# Nanobody variants against a WYL domain-containing protein

A glutamate stands out at this site on the target, a WYL domain-containing protein, where it places a negative charge beside a patch of leucines and isoleucines on the strands. The binder is a nanobody (VHH). All structures and binding effects described here are computed estimates, and none has been tested by experiment.

Target sequence: MKGLLLRTAITGERLEMIYLSAKGDITQRIIKVERIGEESFRAYCYTRKQSRTFKIDNILSIAPLKKRYNQGA

Starting nanobody: EVQLVESGGGLVQPGGSLRLSCAASGFTDPVILEAWYRQAPGKGRELVAGINANGILHYADSVKGRFTISRDNAKNTLYLQMNSLRPEDTAVYYCAAYALSSYTGRLLSHWGQGTLVTVSS

The two are predicted to dock like this:
Amino acid sequence: MKGLLLRTAITGERLEMIYLSAKGDITQRIIKVERIGEESFRAYCYTRKQSRTFKIDNILSIAPLKKRYNQGA
Amino acid sequence: EVQLVESGGGLVQPGGSLRLSCAASGFTDPVILEAWYRQAPGKGRELVAGINANGILHYADSVKGRFTISRDNAKNTLYLQMNSLRPEDTAVYYCAAYALSSYTGRLLSHWGQGTLVTVSS
């Protein structure tokens, strides 16, 4: 998991993340990783149009954003 | 048609153990996350444990060190090993699987029927 965060922080590749929010909600987010700490990381969240700090432990799933049919291409 | 079929629930004493199983079939989109949820009487549903497609695990703080999620890929079956059970673990436990639609990109959730776990003297 940290390896993907580190690689994409360098490349700027967008990630699709399933994240457990502080409120306990499962959320689907598109992010660009900015920097990585020991237990947290900072990323621009396209869903909220803001940079936010995320806990690494709250990542439920994360992968590179993939091209899809009917996704505005 | 996606099907998730849970089994293994029952009545156990405090300190006991139970293993839940969830047999999955019918997925046509990639499953990116599988999870166990629980819902106690009069409460909202809460995430208990999850395992993603890469094998990364997540646990609620209330179950860390006591519960273990795992997957048998050959049987396409998700497990929840529950040890050191407490009365507050009493709930209906649900298997859930999350697939990412290749067509729309939306997260699609699928749920089993639930299996009751009762922890009582």

Residues are numbered sequentially along each chain, without an antibody numbering scheme. Every edit is made in the nanobody and compared with the baseline, the best design up to that point.

## 1. How does Leu100→Val in CDR3 fare?

Result: It scores level with the baseline. Leucine rests against target Arg68, whereas the shorter valine only grazes Glu16, Gln28 and Arg68, which suggests that the leucine contact contributes little. Leu100 stays.

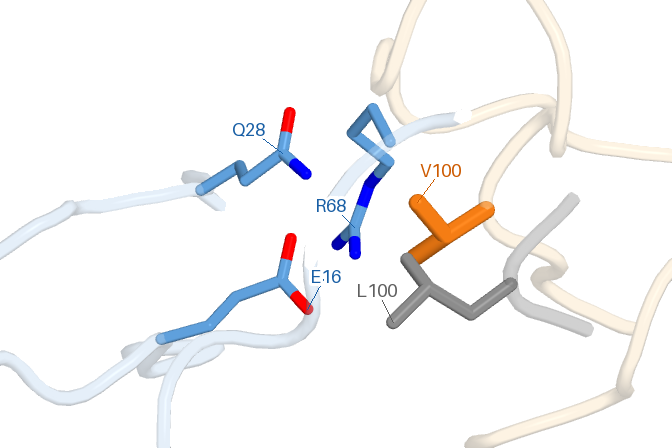
Leu100→Val near target Glu16, Gln28 and Arg68, with the old side chain gray, the new one orange and target residues blue. Throughout, dashed lines are the polar contacts of just the one model drawn; a bond that most other predictions lack is treated as absent in the text.

## 2. What does Leu107→Gln do in CDR3?

Result: The edit is predicted to be damaging. Leu107 lies against target Ile18, and its backbone hydrogen-bonds to Gln28. With glutamine, the nanobody cannot be placed reliably, so the new contacts are unknown. A polar amide is probably a poor partner for isoleucine, and leucine is kept.

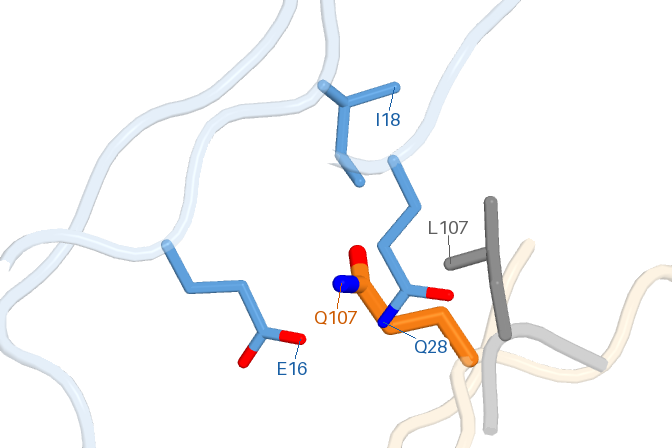
Leu107→Gln laid onto the baseline pose, with target Glu16, Ile18 and Gln28.

## 3. What follows from Tyr103→Ile, also in CDR3?

Result: It is predicted to be tolerated, without a gain. Tyr103 has no stable partner on the target, and isoleucine merely brushes Arg68. Binder Leu107 adds packing against target Gln28, but the baseline stands.

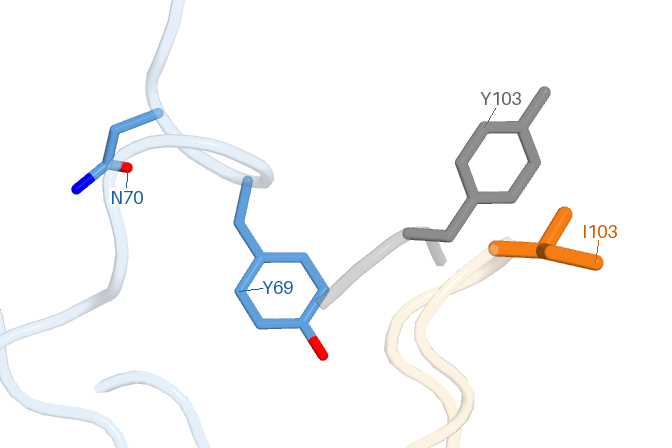
Tyr103→Ile beside target Tyr69 and Asn70.

## 4. What if Tyr103→Phe removes just the hydroxyl?

Result: The variant scores about the same and is set aside. Neither ring holds a steady contact with the target, so the hydroxyl appears dispensable.

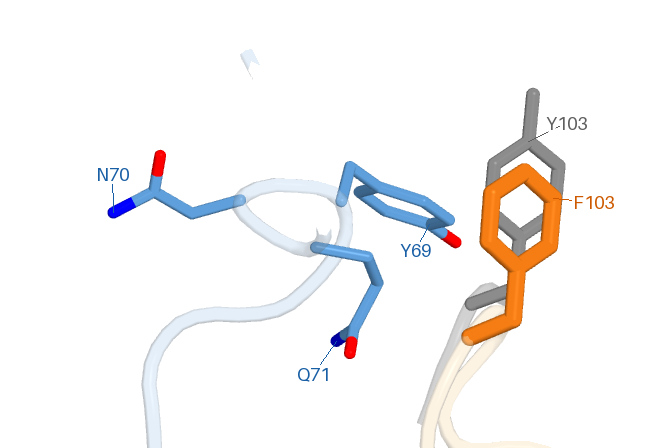
Tyr103→Phe with target Tyr69, Asn70 and Gln71.

## 5. How does Leu100→His compare?

Result: The edit is computed to be neutral. Histidine trades leucine's contact with target Arg68 for packing and a hydrogen bond with Glu16. Its polar ring suits a carboxylate, yet the exchange seems to bring no net benefit, and Leu100 remains.

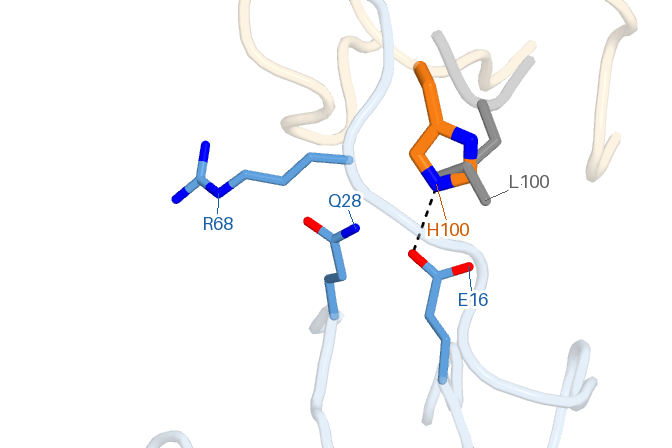
Leu100→His among target Glu16, Gln28 and Arg68.

## 6. What about a smaller ring, Tyr103→His?

Result: No real change is predicted, so the baseline holds. Histidine lightly touches target Tyr69, where tyrosine had no lasting contact, and binder Leu107 settles against target Gln28.

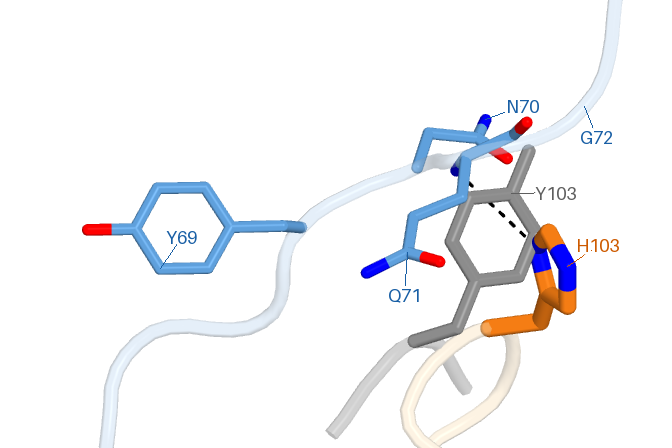
Tyr103→His near target Tyr69, Asn70, Gln71 and Gly72.

## 7. What happens when Tyr103→Glu adds a negative charge?

Result: The charge is predicted to be tolerated but is not carried forward. Like tyrosine, glutamate finds no regular partner and presumably stays in water. Binder Leu107 again picks up target Gln28.

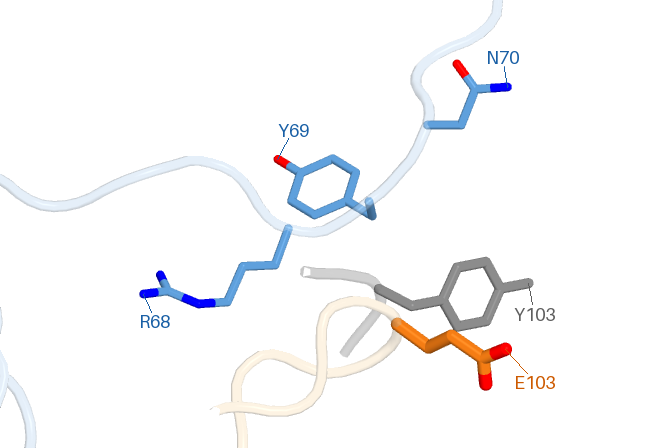
Tyr103→Glu with target Arg68, Tyr69 and Asn70.

## 8. How does the neighboring CDR3 edit Ser102→Asp fare?

Result: It scores on a par with the baseline. Serine skims target Tyr69, and aspartate also comes just within reach of Lys66 and Arg68. Despite the opposite charges, no salt bridge appears, and serine is retained.

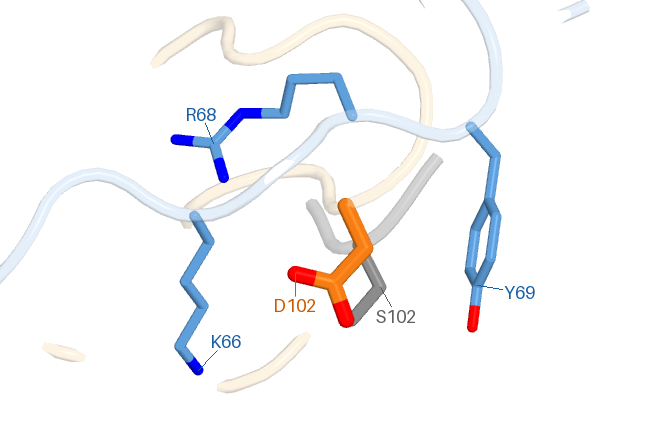
Ser102→Asp near target Lys66, Arg68 and Tyr69.

## 9. What is the effect of Tyr98→Arg in CDR3?

Result: It is computed to be unfavorable. The tyrosine sits against target Ile26, while the arginine variant has no dependable modeled placement. Swapping an aromatic face for a flexible, charged chain probably sacrifices hydrophobic packing. Tyr98 stays.

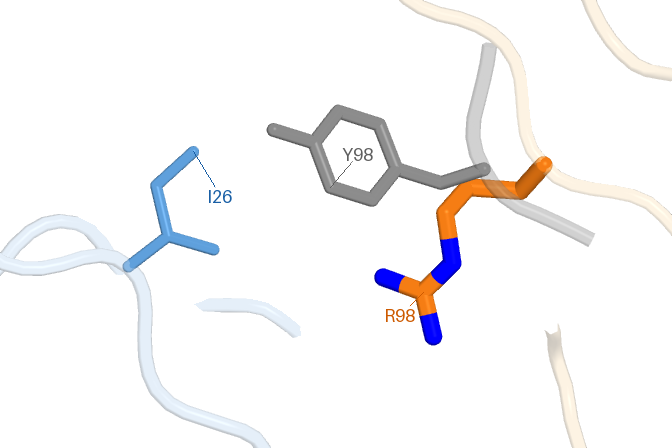
Tyr98→Arg laid onto the baseline pose, beside target Ile26.

## 10. What does a longer polar chain, Ser102→Gln, do?

Result: The prediction hardly moves, leaving the baseline in place. Glutamine adds a faint touch of target Arg68 to the one serine made with Tyr69, but its amide finds no hydrogen bond on the target.

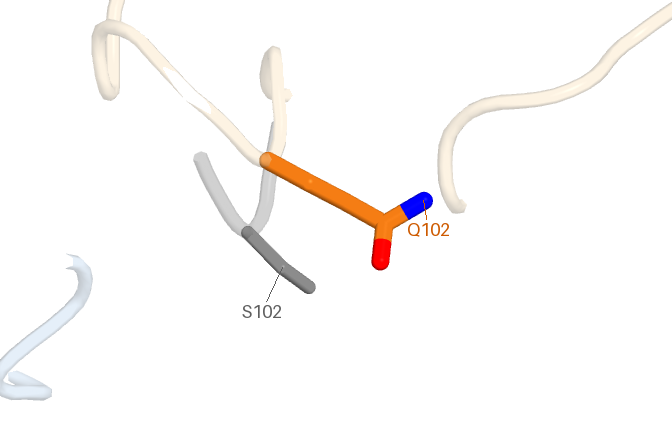
Ser102→Gln, with no target residue close enough to be drawn.

## 11. How does Ile32→Pro in CDR1 compare?

Result: This variant scores below the baseline and is dropped. Ile32 makes a hydrophobic contact with target Ile18, and with proline the binding arrangement becomes uncertain. Proline offers less reach and restricts the backbone, either of which could explain the loss.

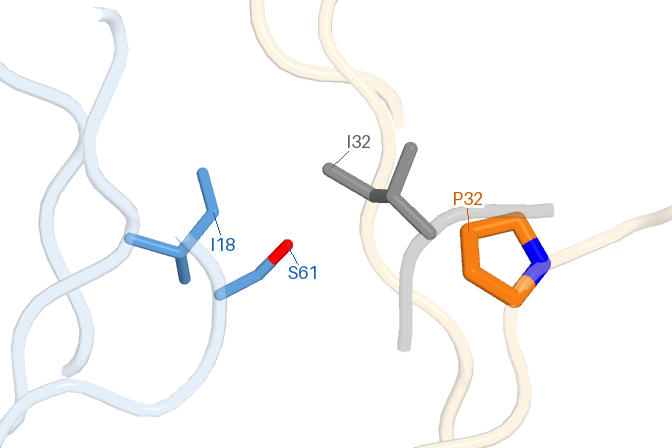
Ile32→Pro with target Ile18 and Ser61.

## 12. What comes of Tyr103→Asp?

Result: It is computed to be neutral, and tyrosine is kept. Neither residue engages the target consistently, although binder Leu107 gains contact with target Gln28. Aromatic, aliphatic and acidic side chains all seem interchangeable here.

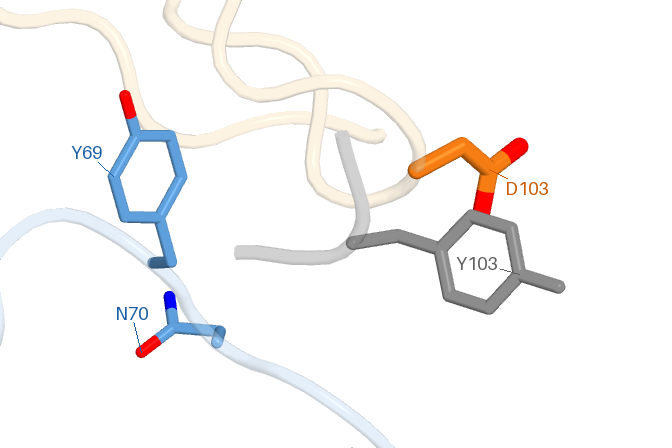
Tyr103→Asp beside target Tyr69 and Asn70.

## 13. What if Ser102→Met supplies a hydrophobic chain?

Result: Methionine is predicted to be tolerated, with no advantage to carry forward. It only grazes target Tyr69, as serine does. Packing between binder Leu107 and target Gln28 appears once more without evident benefit.

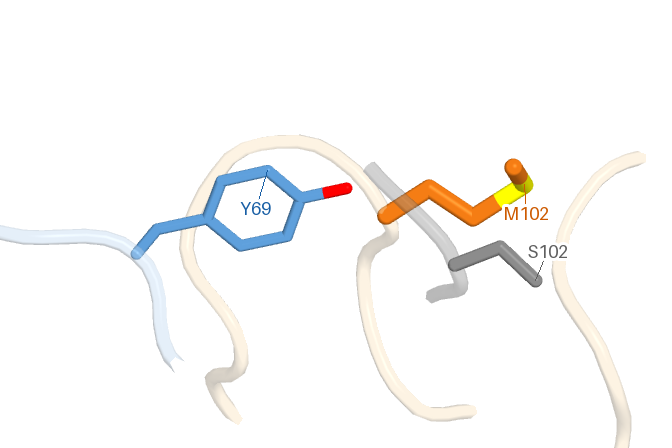
Ser102→Met next to target Tyr69.

## 14. And if Ser102→Gly removes the side chain?

Result: The variant roughly matches the baseline, which is retained. Glycine keeps serine's marginal contact with target Tyr69 and brushes Arg68. The side chain at this position apparently matters little.

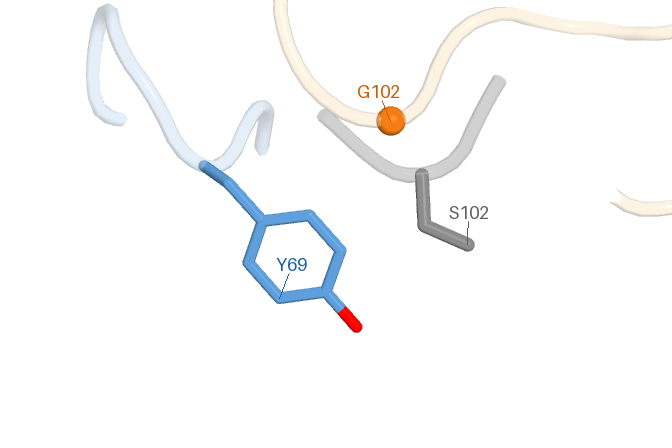
Ser102→Gly with target Tyr69.

## 15. How does Leu107→Ser fare?

Result: Serine scores below leucine, so Leu107 remains. The baseline's packing with target Ile18 and backbone bond to Gln28 give way to a complex too uncertain to interpret. Both a long and a short polar replacement lose ground, pointing to a need for hydrophobic bulk.

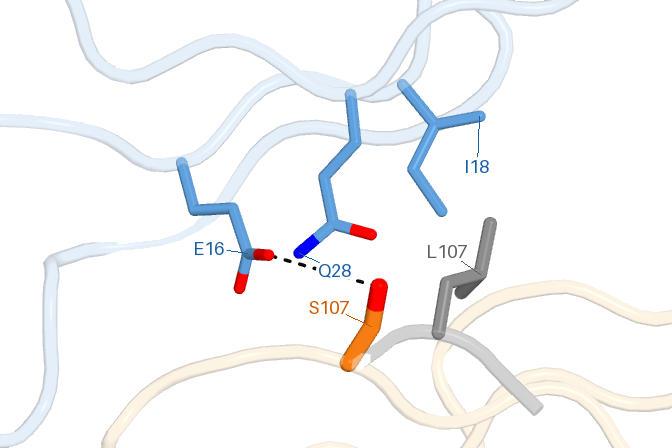
Leu107→Ser laid onto the baseline pose, with target Glu16, Ile18 and Gln28.

## 16. What happens when Leu100→Lys adds a positive charge?

Result: The edit is predicted to be advantageous, and Lys100 enters the baseline. In place of leucine's contact with target Arg68, lysine forms a salt bridge with Glu16 and leans against Tyr69. Histidine also reached Glu16 without a gain, so the full charge, the added packing or both may make the difference.

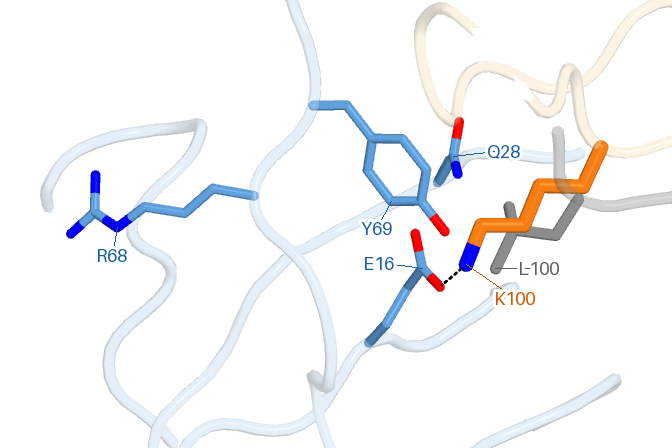
Leu100→Lys among target Glu16, Gln28, Arg68 and Tyr69.

## 17. What does Lys100→Tyr do in turn?

Result: It scores above the lysine design and becomes the baseline. Tyrosine replaces the salt bridge to target Glu16 with a hydrogen bond, and lies against Ile18 and Ser61 instead of Tyr69. A broad ring tipped with a hydroxyl plausibly suits this spot because it can serve both the acid and the hydrophobic patch.

The nanobody also shifts. Its Ile32, Leu47 and Ile56 gain packing with target Leu60, Gly24 and Asp57, respectively. Binder Asn52 loses its hydrogen bond to the backbone of target Leu60, binder His58 leaves that same leucine, and binder Leu107 gives up its backbone bond to target Gln28. The predicted gain may reflect this whole rearrangement.

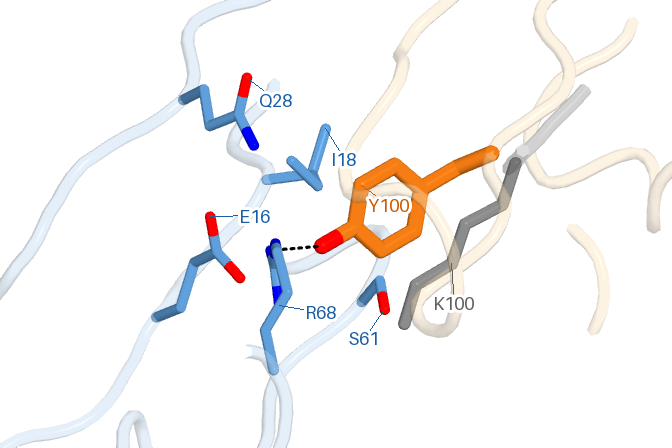
Lys100→Tyr with the old binder laid onto the new pose, showing target Glu16, Ile18, Gln28, Ser61 and Arg68.

## 18. What follows from Thr104→Gln in CDR3?

Result: The variant scores far below the baseline, and Thr104 is kept. Threonine only just meets target Arg68, and glutamine has no persistent contact, a difference too small to explain the drop. However, binder Tyr100 also loses its hydrogen bond to target Glu16. The compact, branched threonine may help hold the loop in a shape that positions the tyrosine.

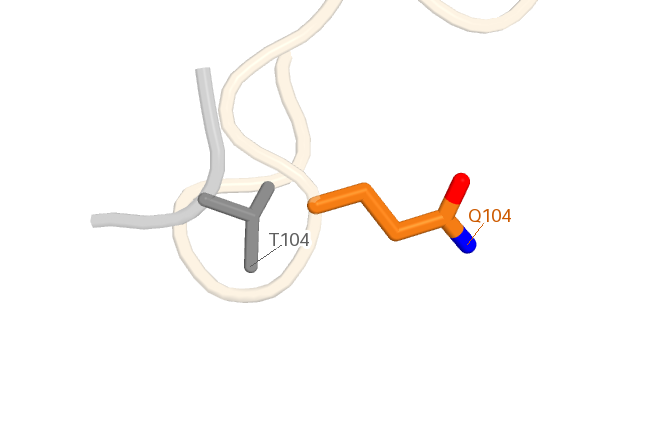
Thr104→Gln with the old binder laid onto the new pose and no target residue near enough to be drawn.

## 19. How does Leu33→Phe in CDR1 compare?

Result: The edit is computed to be favorable and is carried forward. Leucine contacts target Leu60, while phenylalanine keeps that partner and extends to Leu20 and Ile26. The larger ring probably covers the hydrophobic strand surface more completely.

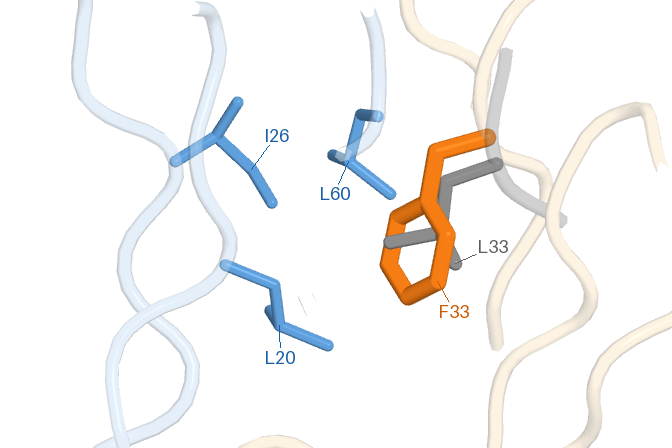
Leu33→Phe with target Leu20, Ile26 and Leu60.

## Which design ranks highest overall?

The Leu33→Phe/Leu100→Tyr design scores far above the starting nanobody, and its interface is modeled with confidence.

Final sequence: EVQLVESGGGLVQPGGSLRLSCAASGFTDPVIFEAWYRQAPGKGRELVAGINANGILHYADSVKGRFTISRDNAKNTLYLQMNSLRPEDTAVYYCAAYAYSSYTGRLLSHWGQGTLVTVSS

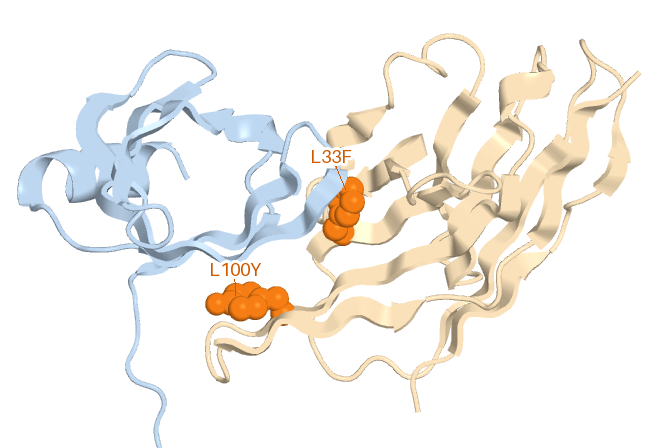
The whole final complex, with the target pale blue, the binder pale orange and the side chains of Leu33→Phe/Leu100→Tyr as orange spheres.

## What does this target want from a binder?

The predictions favor hydrophobic coverage of target Ile18, Leu20, Ile26 and Leu60. The binder supplies it through aliphatic Ile32 and Leu107 and aromatic Phe33 and Tyr98. At position 100, tyrosine ranks highest of the residues tried, combining packing against target Ile18 and Ser61 with a hydrogen bond to Glu16.

Further hydrogen bonds surround this core in the final model. The backbones of binder Thr104 and Gly105 bond to target Arg68 and Gln28, while binder Tyr37 and His58 bond to the backbones of target Gly24 and Asp57. Of these four positions, only 104 is varied, and threonine is strongly preferred to glutamine.

The predictions also argue against polar replacements for binder Leu107, arginine at 98 and proline at 32. Positions 102 and 103 accept every replacement tried without benefit, but the case of Thr104 warns that sparse contact alone does not make a position free to change.